User: The target is a glycoside hydrolase family 5 C-terminal domain-containing protein from Mycobacteriaceae, possibly just one domain of it, and the binder is a 75-residue minibinder.

Target: MVYDPTQPPIGDNVNTANLETLAQPYPQVVAGTPNSWSFDNGVFQFSYSTEHADGTGAFAAGSQTTISVPTVEFPSGYQVTVTGGEVISAPNAPALIIASNAGATAVSVTVSPAATG

Starting binder: DFYNFDFDVIEEKRLKHGMRMITIKHKGRFARIFLPKDFPKNPAYAYRFEGDKPPVHQPLYSYKELNDFLEEFQQ

This is the structural model for those sequences.
């Protein structure tokens, strides 16, 4: 439960923080176990293992991972480098979808600004 | 502080740019938290692992939300 509920629900812990989260890329649903995560200098990097975290098996080939890629962070679009998987979403979609390749034990995704010049 | 709860911290790892990855376990359940160096200026990201279900992102925007997540997990 809440550790510090001494205040009524007043203040800025609503909406504003949510808008800031929506303004940067993040993995929404992961067909695996997230291993690394960074967003720096306009480049989002994320990797995950295709195995269940509890060691009970692996997600099937073609299992889909969804990454939110807000237009505000990539106003000229984005480009994706992926290993262990394939991009199956439309170019510059706000929801980037990766399907894992058969036999892959790890998937690595890099989202960077599209070349504009 | 992750060590003040009834769950086990089974992994703590430093990633790029001071991001901390903390893996916790309780009653056979796992969760992983990615905690940025400048938290709560940037939110933390939590994932709960429930067997073969894909983990879903849960953003944590404050120390209060982080503590709420940890307290719920130790149940």
């Amino acid at each position: 439960m809440v550790y510090d509920p001494t205040q009524p629900p007043i203040g800025d812990n609503v909406n504003t923080a949510n808008l800031e989260t929506l303004a940067q890329p993040y993995p929404q649903v992961v067909a695996g176990t997230p291993n690394s995560w960074s967003f720096d200098n306009g480049v989002f990097q994320f990797s995950y293992s295709t195995e269940h975290a509890d060691g009970t098996g692996a997600f099937a080939a073609g299992s889909q991972t969804t990454i939110s890629v807000p237009t505000v962070e990539f106003p000229s679009g984005y480009q994706v480098t992926v290993t262990g998987g394939e991009v199956i979403s439309a170019p510059n979609a706000p929801a980037l979808i990766i399907a894992s390749n058969a036999g892959a034990t790890a998937v690595s995704v890099t989202v960077s600004p599209a070349a504009t010049g | 502080d992750f060590y003040n709860f009834d769950f086990d911290v089974i992994e703590e790892k430093r990633l790029k740019h001071g991001m901390r990855m903390i893996t916790i376990k309780h009653k056979g359940r796992f969760a992983r938290i990615f905690l940025p160096k400048d938290f709560p200026k940037n939110p933390a990201y939590a994932y709960r692992f429930e067997g073969d279900k894909p983990p879903v992102h849960q953003p944590l925007y404050s120390y209060k939300e982080l503590n709420d997540f940890l307290e719920e997990f130790q149940q």

What is the site like?

Reply: It consists mostly of strands and loops, centred on target residues Y26 to W37. Binder P55 and H57 form backbone hydrogen bonds with this stretch, while the aromatic binder residues F34, Y45, Y47 and F49 rest against it. All structures and binding effects here come from computer modelling, not measurement.

User: What happens with R32M in binder strand 3, plus D68E and E72Y in the helix?

Reply: This mutant is predicted to bind more weakly. In the parent sequence, meaning the best design so far, R32 hydrogen-bonds to target N35 and the backbone of target P34; neither helix residue has a steady contact. Methionine cannot donate those bonds, which may matter, but the mutant has no reliable pose and the three effects cannot be separated.

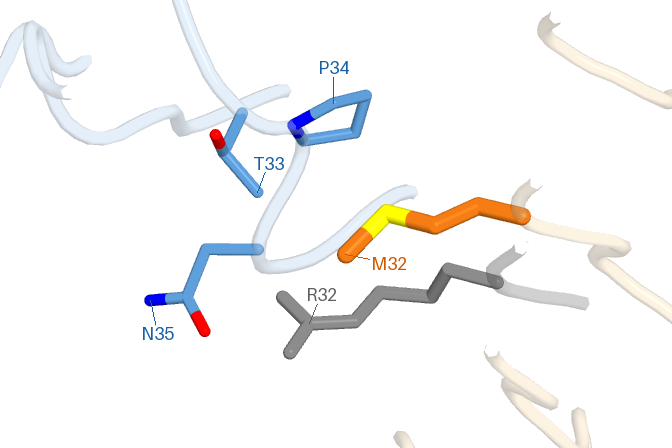
R32M is shown with the old side chain gray, the new one orange, and target T33, P34 and N35 blue. Throughout, dashed lines are the polar contacts of just the one model drawn; the text goes by what most predictions agree on, which may be fewer bonds.

User: And Y47F in strand 4, with K53P in a loop?

Reply: Weaker binding is predicted, with the binder's placement uncertain. Y47 lies against target P34 and hydrogen-bonds to the backbone of target P27, while K53 only grazes target F59. Phenylalanine lacks the bonding hydroxyl and proline restricts the loop, so either could be responsible.

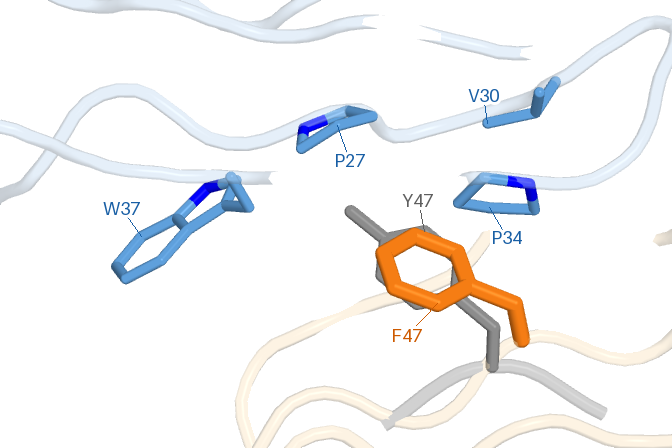
Y47F is shown with target P27, V30, P34 and W37.

User: What about the loop mutations F5W and P55R, with K64E in the helix?

Reply: The mutant is predicted to bind far more weakly, and no dependable pose emerges. Of the three original residues, only P55 steadily engages the target, touching V30 and G32 and sharing a backbone hydrogen bond with V30. Its ring may hold the loop in shape for that bond, though the other mutations could contribute.

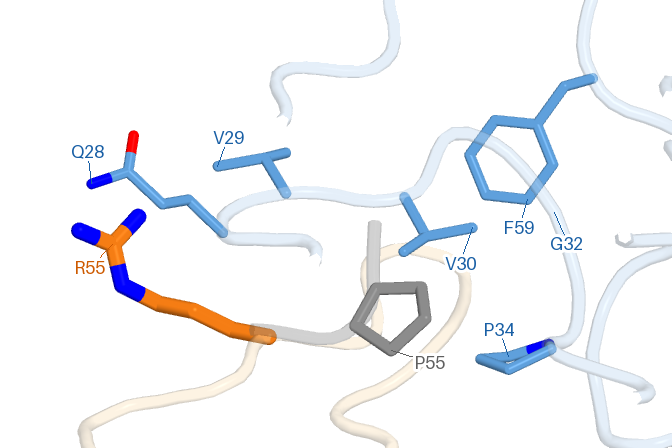
P55R appears near target V29, V30, G32 and P34.

User: How does F34E, in strand 3, fare alone?

Reply: It is predicted to bind more weakly. Binder F34 covers target P34, N35 and W37. The mutant cannot be placed with confidence, but a charged glutamate is probably a poor partner for the proline and tryptophan rings.

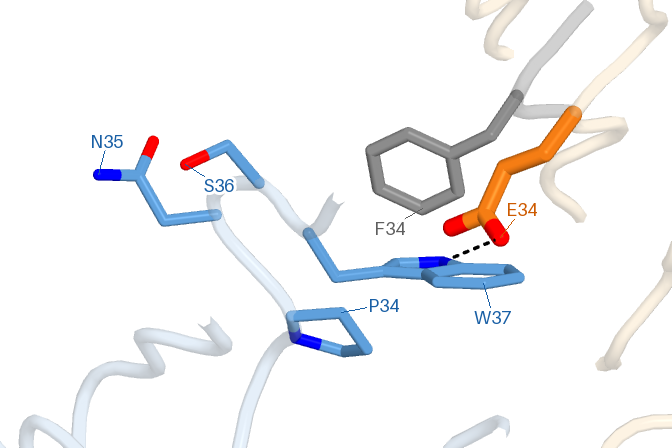
F34E is drawn beside target P34, N35, S36 and W37.

User: What does Y47I do alongside N67A and E71P in the helix?

Reply: Predicted binding is much weaker, with no trustworthy pose. Isoleucine cannot reproduce the tyrosine's hydrogen bond to target P27. Binder N67 and E71 have no steady target contacts, but proline may disrupt their helix, so the loss cannot be pinned on position 47.

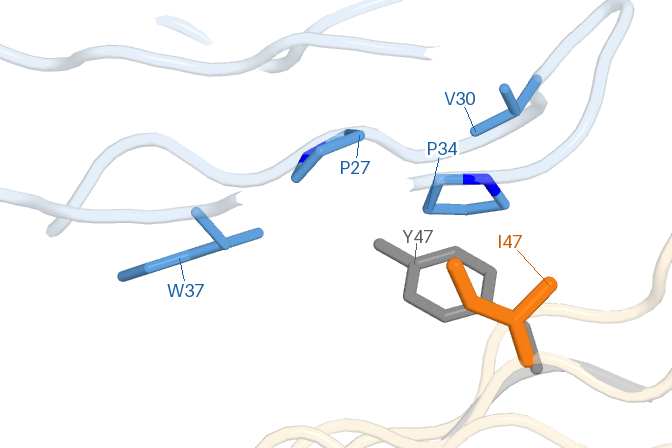
Y47I is laid onto the earlier design's pose, with target P27, V30, P34 and W37.

User: And the loop mutation H57I?

Reply: This mutant is predicted to bind more tightly and becomes the parent sequence. Isoleucine keeps the histidine's contacts with target Y26 and Q28, including the backbone bond to Q28, and also reaches target P27, V30 and W37. Its branched nonpolar side chain seems to fit this largely hydrophobic patch better. Elsewhere, binder P43 and D52 gain contacts with target Q24 and H52, while binder L15, M21 and F30 lose packing.

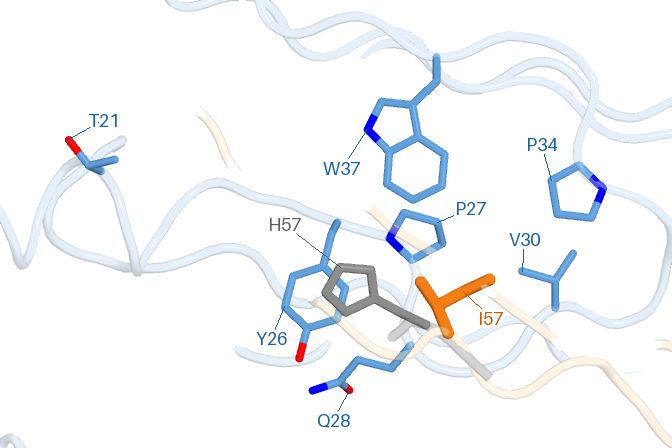
H57I is shown among target Y26, P27, Q28, V30 and W37.

User: What about P43N, in the loop before strand 4?

Reply: Predicted binding is about the same, so P43 stays. Proline rests on target Q24, whereas asparagine touches target T21 and hydrogen-bonds to its backbone, apparently an even trade.

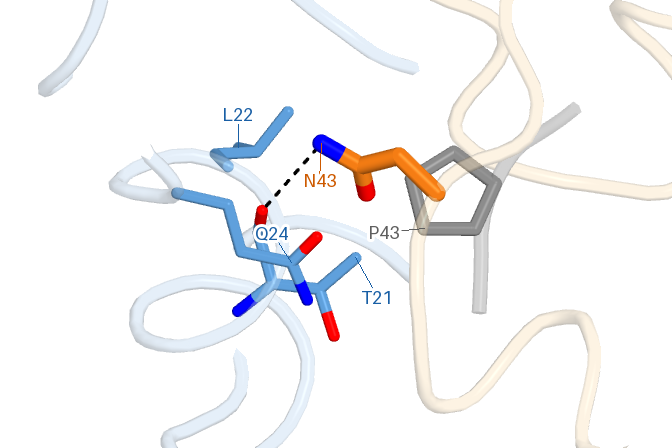
P43N appears with target T21, L22 and Q24.

User: What happens with P54E, in the loop after strand 4?

Reply: It is predicted to bind far more weakly. P54 sits against target V29 and F59. A carboxylate may be poorly tolerated beside these nonpolar groups, although the mutant's pose is too uncertain to confirm that.

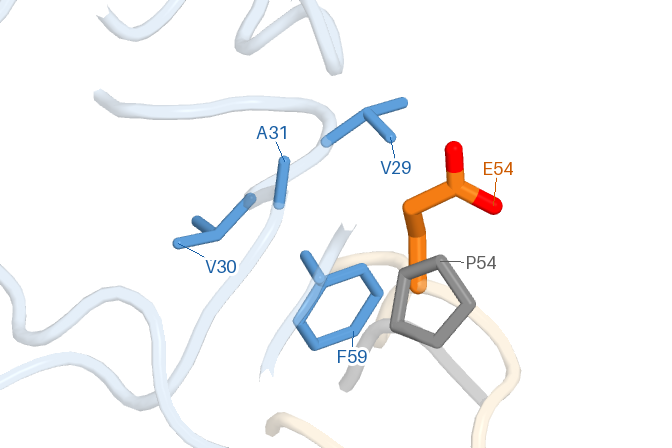
P54E is shown with target V29, V30, A31 and F59.

User: And P54K at the same position?

Reply: Tighter binding is predicted, and P54K joins the parent sequence. Lysine retains the contacts with target V29 and F59, adds target V30 and A31, and hydrogen-bonds to the backbone of target Q64. Binder P55 also picks up target G32. Lysine's long hydrocarbon stem probably replaces proline's packing while its amine donates a bond that glutamate cannot.

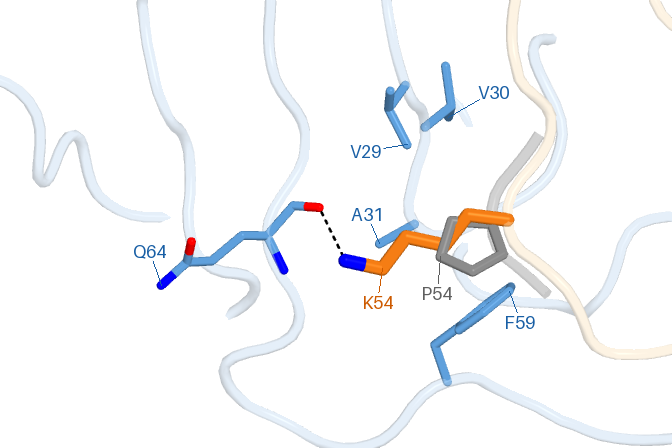
P54K is shown with target V29, V30, A31, F59 and Q64.

User: How about F49R in strand 4, with E65P in the helix?

Reply: This pair is predicted to bind much more weakly and yields no reliable pose. F49 leans on target A53, while E65 has no lasting contact. Replacing an aromatic ring with a charged group could hurt, as could putting proline in the helix.

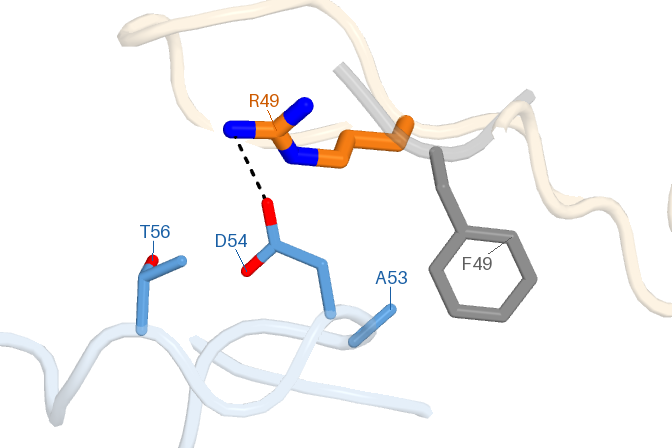
F49R is drawn near target A53, D54 and T56.

User: What does P43S do?

Reply: It leaves predicted binding essentially unchanged and is not kept. Proline's packing on target Q24 gives way to glancing contacts with target T21 and Q24. Together with P43N, this suggests a tolerant position.

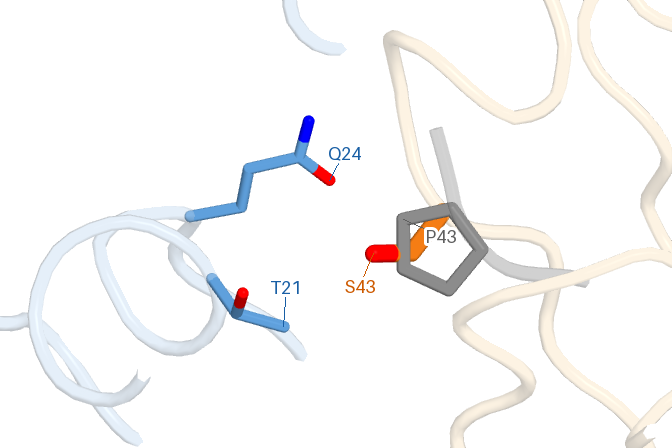
P43S appears beside target T21 and Q24.

User: And L15I, in strand 1?

Reply: The mutant is predicted to bind more weakly. Leucine only brushes target N35, S36 and W37, while isoleucine settles against S36, so the contacts do not explain the loss.

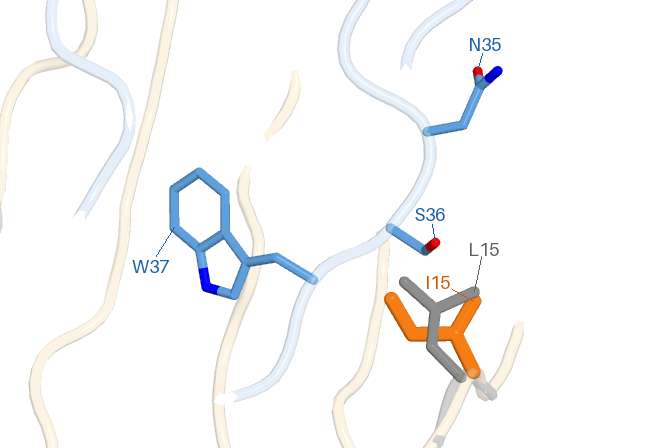
L15I is shown with target N35, S36 and W37.

User: What about K16R in strand 1, with V56I in a loop?

Reply: Together they weaken predicted binding. K16 hydrogen-bonds to target Q45, whereas arginine merely skims target S38 and Q45. V56 lightly touches target Q28 and V29, and isoleucine only Q28. Binder P59 also loses contact with target Y26. The missing hydrogen bond may contribute, but neither mutation is tested alone.

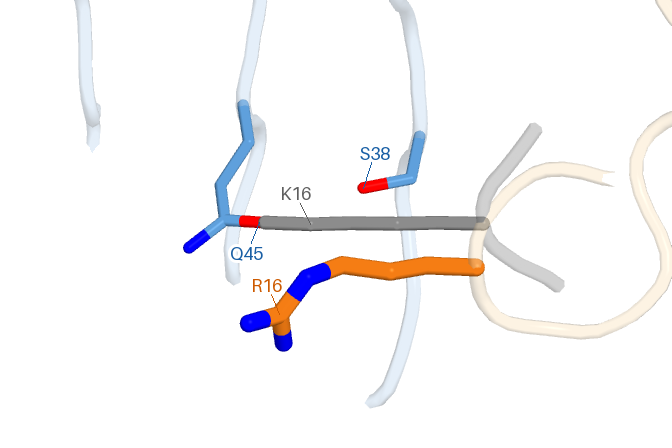
K16R is drawn with target S38 and Q45.

User: What happens with P55K on its own?

Reply: It is predicted to bind far more weakly, and its pose is uncertain. In the parent sequence, P55 rests against target G32 and shares a backbone hydrogen bond with target V30. Lysine could in principle make a backbone bond too, so the likelier loss is the compact ring that shapes the loop. This single mutation also suggests that P55R contributes to the drop in the earlier triple mutant.

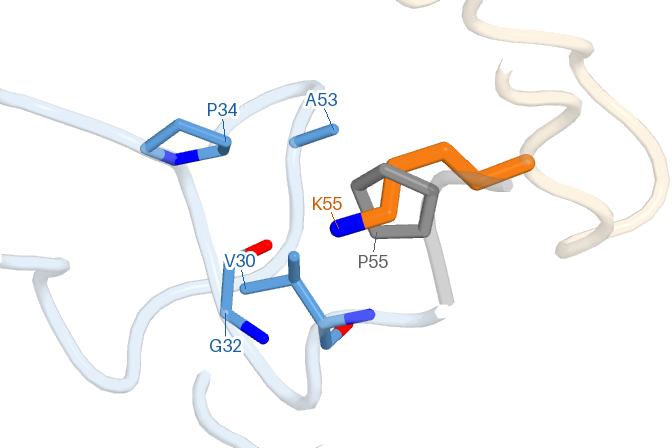
P55K is laid onto the earlier design's pose, with target V30, G32, P34 and A53.

User: How does the loop mutation H17G fare?

Reply: It is predicted to bind about as tightly as the parent sequence, which stays unchanged. Histidine lies against target D40 and glycine has no steady partner, so that contact seems dispensable.

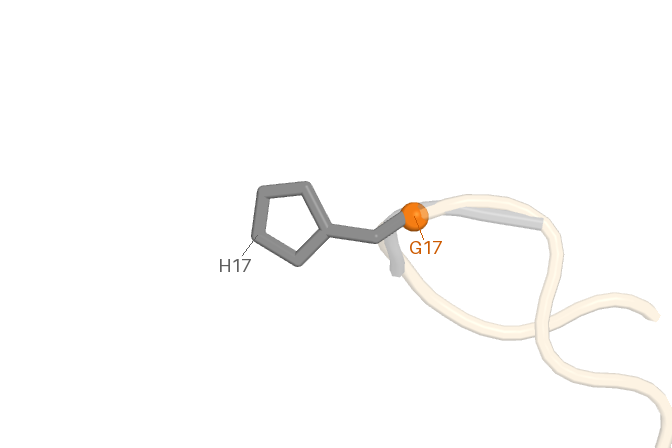
H17G is shown with the old binder laid onto the new pose and no target residue close enough to draw.

User: And H17G together with P59Q in strand 5 and F69W in the helix?

Reply: This mutant is predicted to bind more tightly, and all three mutations enter the parent sequence. G17 again gives up target D40, Q59 touches target Y26 as the proline does, and position 69 has no steady target contact with either ring. Elsewhere, binder M21 and F30 regain target N35 and D54, and binder Y47 recovers its bond to the backbone of target P27. Binder P43, Y45 and I57 lose packing on target Q24, Y26 and V30, respectively. The benefit may come from a shift in how the binder sits, and no single mutation can be credited.

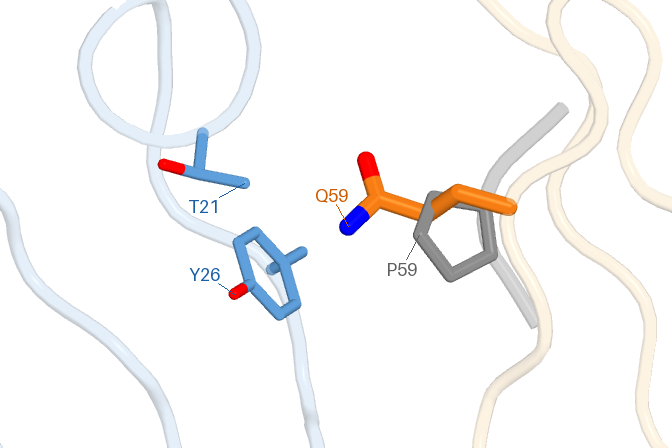
P59Q appears with target T21 and Y26.

User: What about Y47L in strand 4, with Y61A in a loop?

Reply: The pair is predicted to bind more tightly and is carried forward. Y47 bonds to the backbone of target P27 and touches target V30, P34 and W37, whereas leucine keeps only P34. Neither residue at binder position 61 has a lasting contact. Binder Y45 regains target Y26, while binder F30, F49 and P55 lose packing on target D54, P34 and V30, respectively. These contacts do not explain the gain, but the tyrosine's hydrogen bond is evidently not essential here, so the earlier Y47F and Y47I results may owe much to their accompanying prolines.

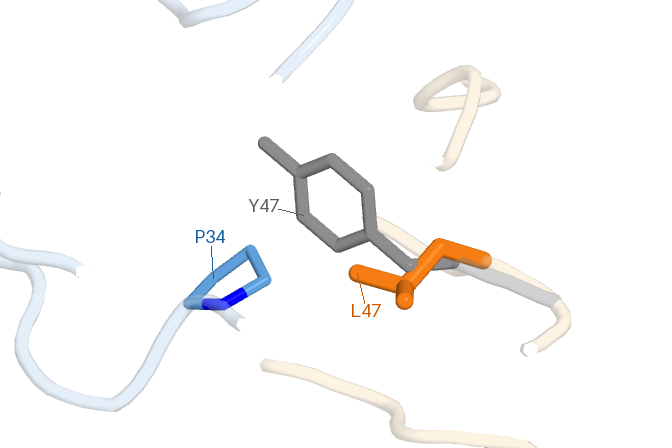
Y47L is shown beside target P34, with the old binder laid onto the new pose.

User: How about I57L with A61Y?

Reply: This mutant is predicted to bind more weakly. Leucine preserves the backbone bond to target Q28 and the packing against target P27 and W37, but loses target Y26. The restored Y61 finds no steady partner. Binder V56 gains target V29 and binder Q59 hydrogen-bonds to target Y26, apparently without compensating. Isoleucine's shape may suit the patch better, though A61Y could also be responsible.

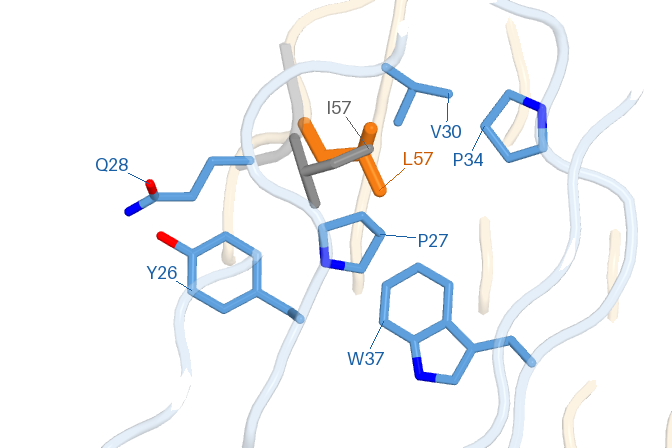
I57L is drawn among target Y26, P27, Q28, V30, P34 and W37.

User: And Q59P, restoring the proline?

Reply: Predicted binding hardly changes, so Q59 stays. Glutamine only skims target L22 and Y26, while proline sits against Y26. Since H17G alone is also neutral, the earlier triple mutant's gain may stem from F69W or from the combination, but F69W is never tested by itself.

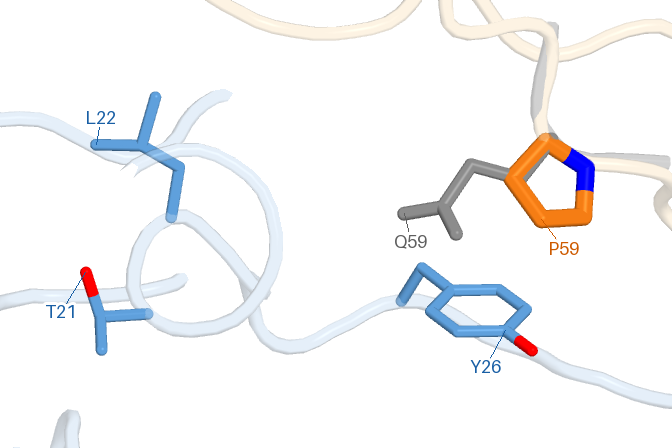
Q59P is shown with target T21, L22 and Y26.

User: Which design is best overall?

Reply: The last parent sequence, carrying H17G, Y47L, P54K, H57I, P59Q, Y61A and F69W. It is predicted to bind far more tightly than the starting binder, with a confidently modelled interface.

Final binder: DFYNFDFDVIEEKRLKGGMRMITIKHKGRFARIFLPKDFPKNPAYALRFEGDKKPVIQQLASYKELNDWLEEFQQ

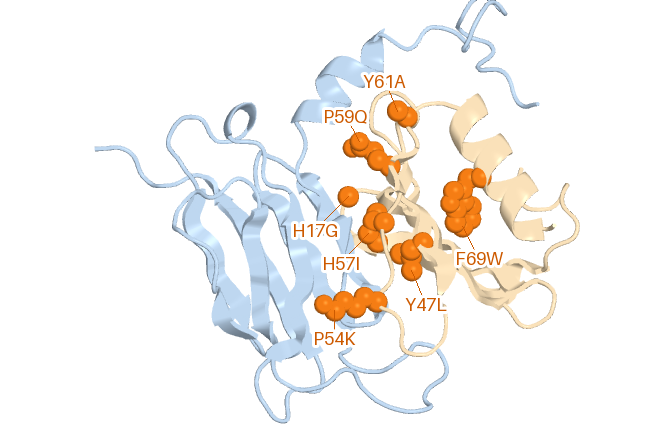
The final complex is shown with the target pale blue, the binder pale orange, and side chains that differ from the start as orange spheres.

User: What does this target want from a binder?

Reply: The predictions favor a binder loop that pairs its backbone with target Q28 and V30. At binder position 57 they favor isoleucine, against target Y26, P27 and W37. At 55 they favor proline, probably to hold the loop's shape, and at 54 lysine, which lies along target V29 to A31 and F59 and bonds to the backbone of target Q64.

Beside that loop, the favored design presents a largely nonpolar face: binder F34 covers target P34, N35 and W37, supported by binder M19, Y45, L47 and F49, while binder R32 bonds to the backbone of target P34. Leucine is preferred to isoleucine at binder position 15, and positions 17, 43 and 59 tolerate the substitutions tried.

The predictions argue against glutamate at binder positions 34 and 54 and long basic side chains at 55. New prolines in the helix and replacements for R32 or F49 also look risky, although those appear only alongside other mutations.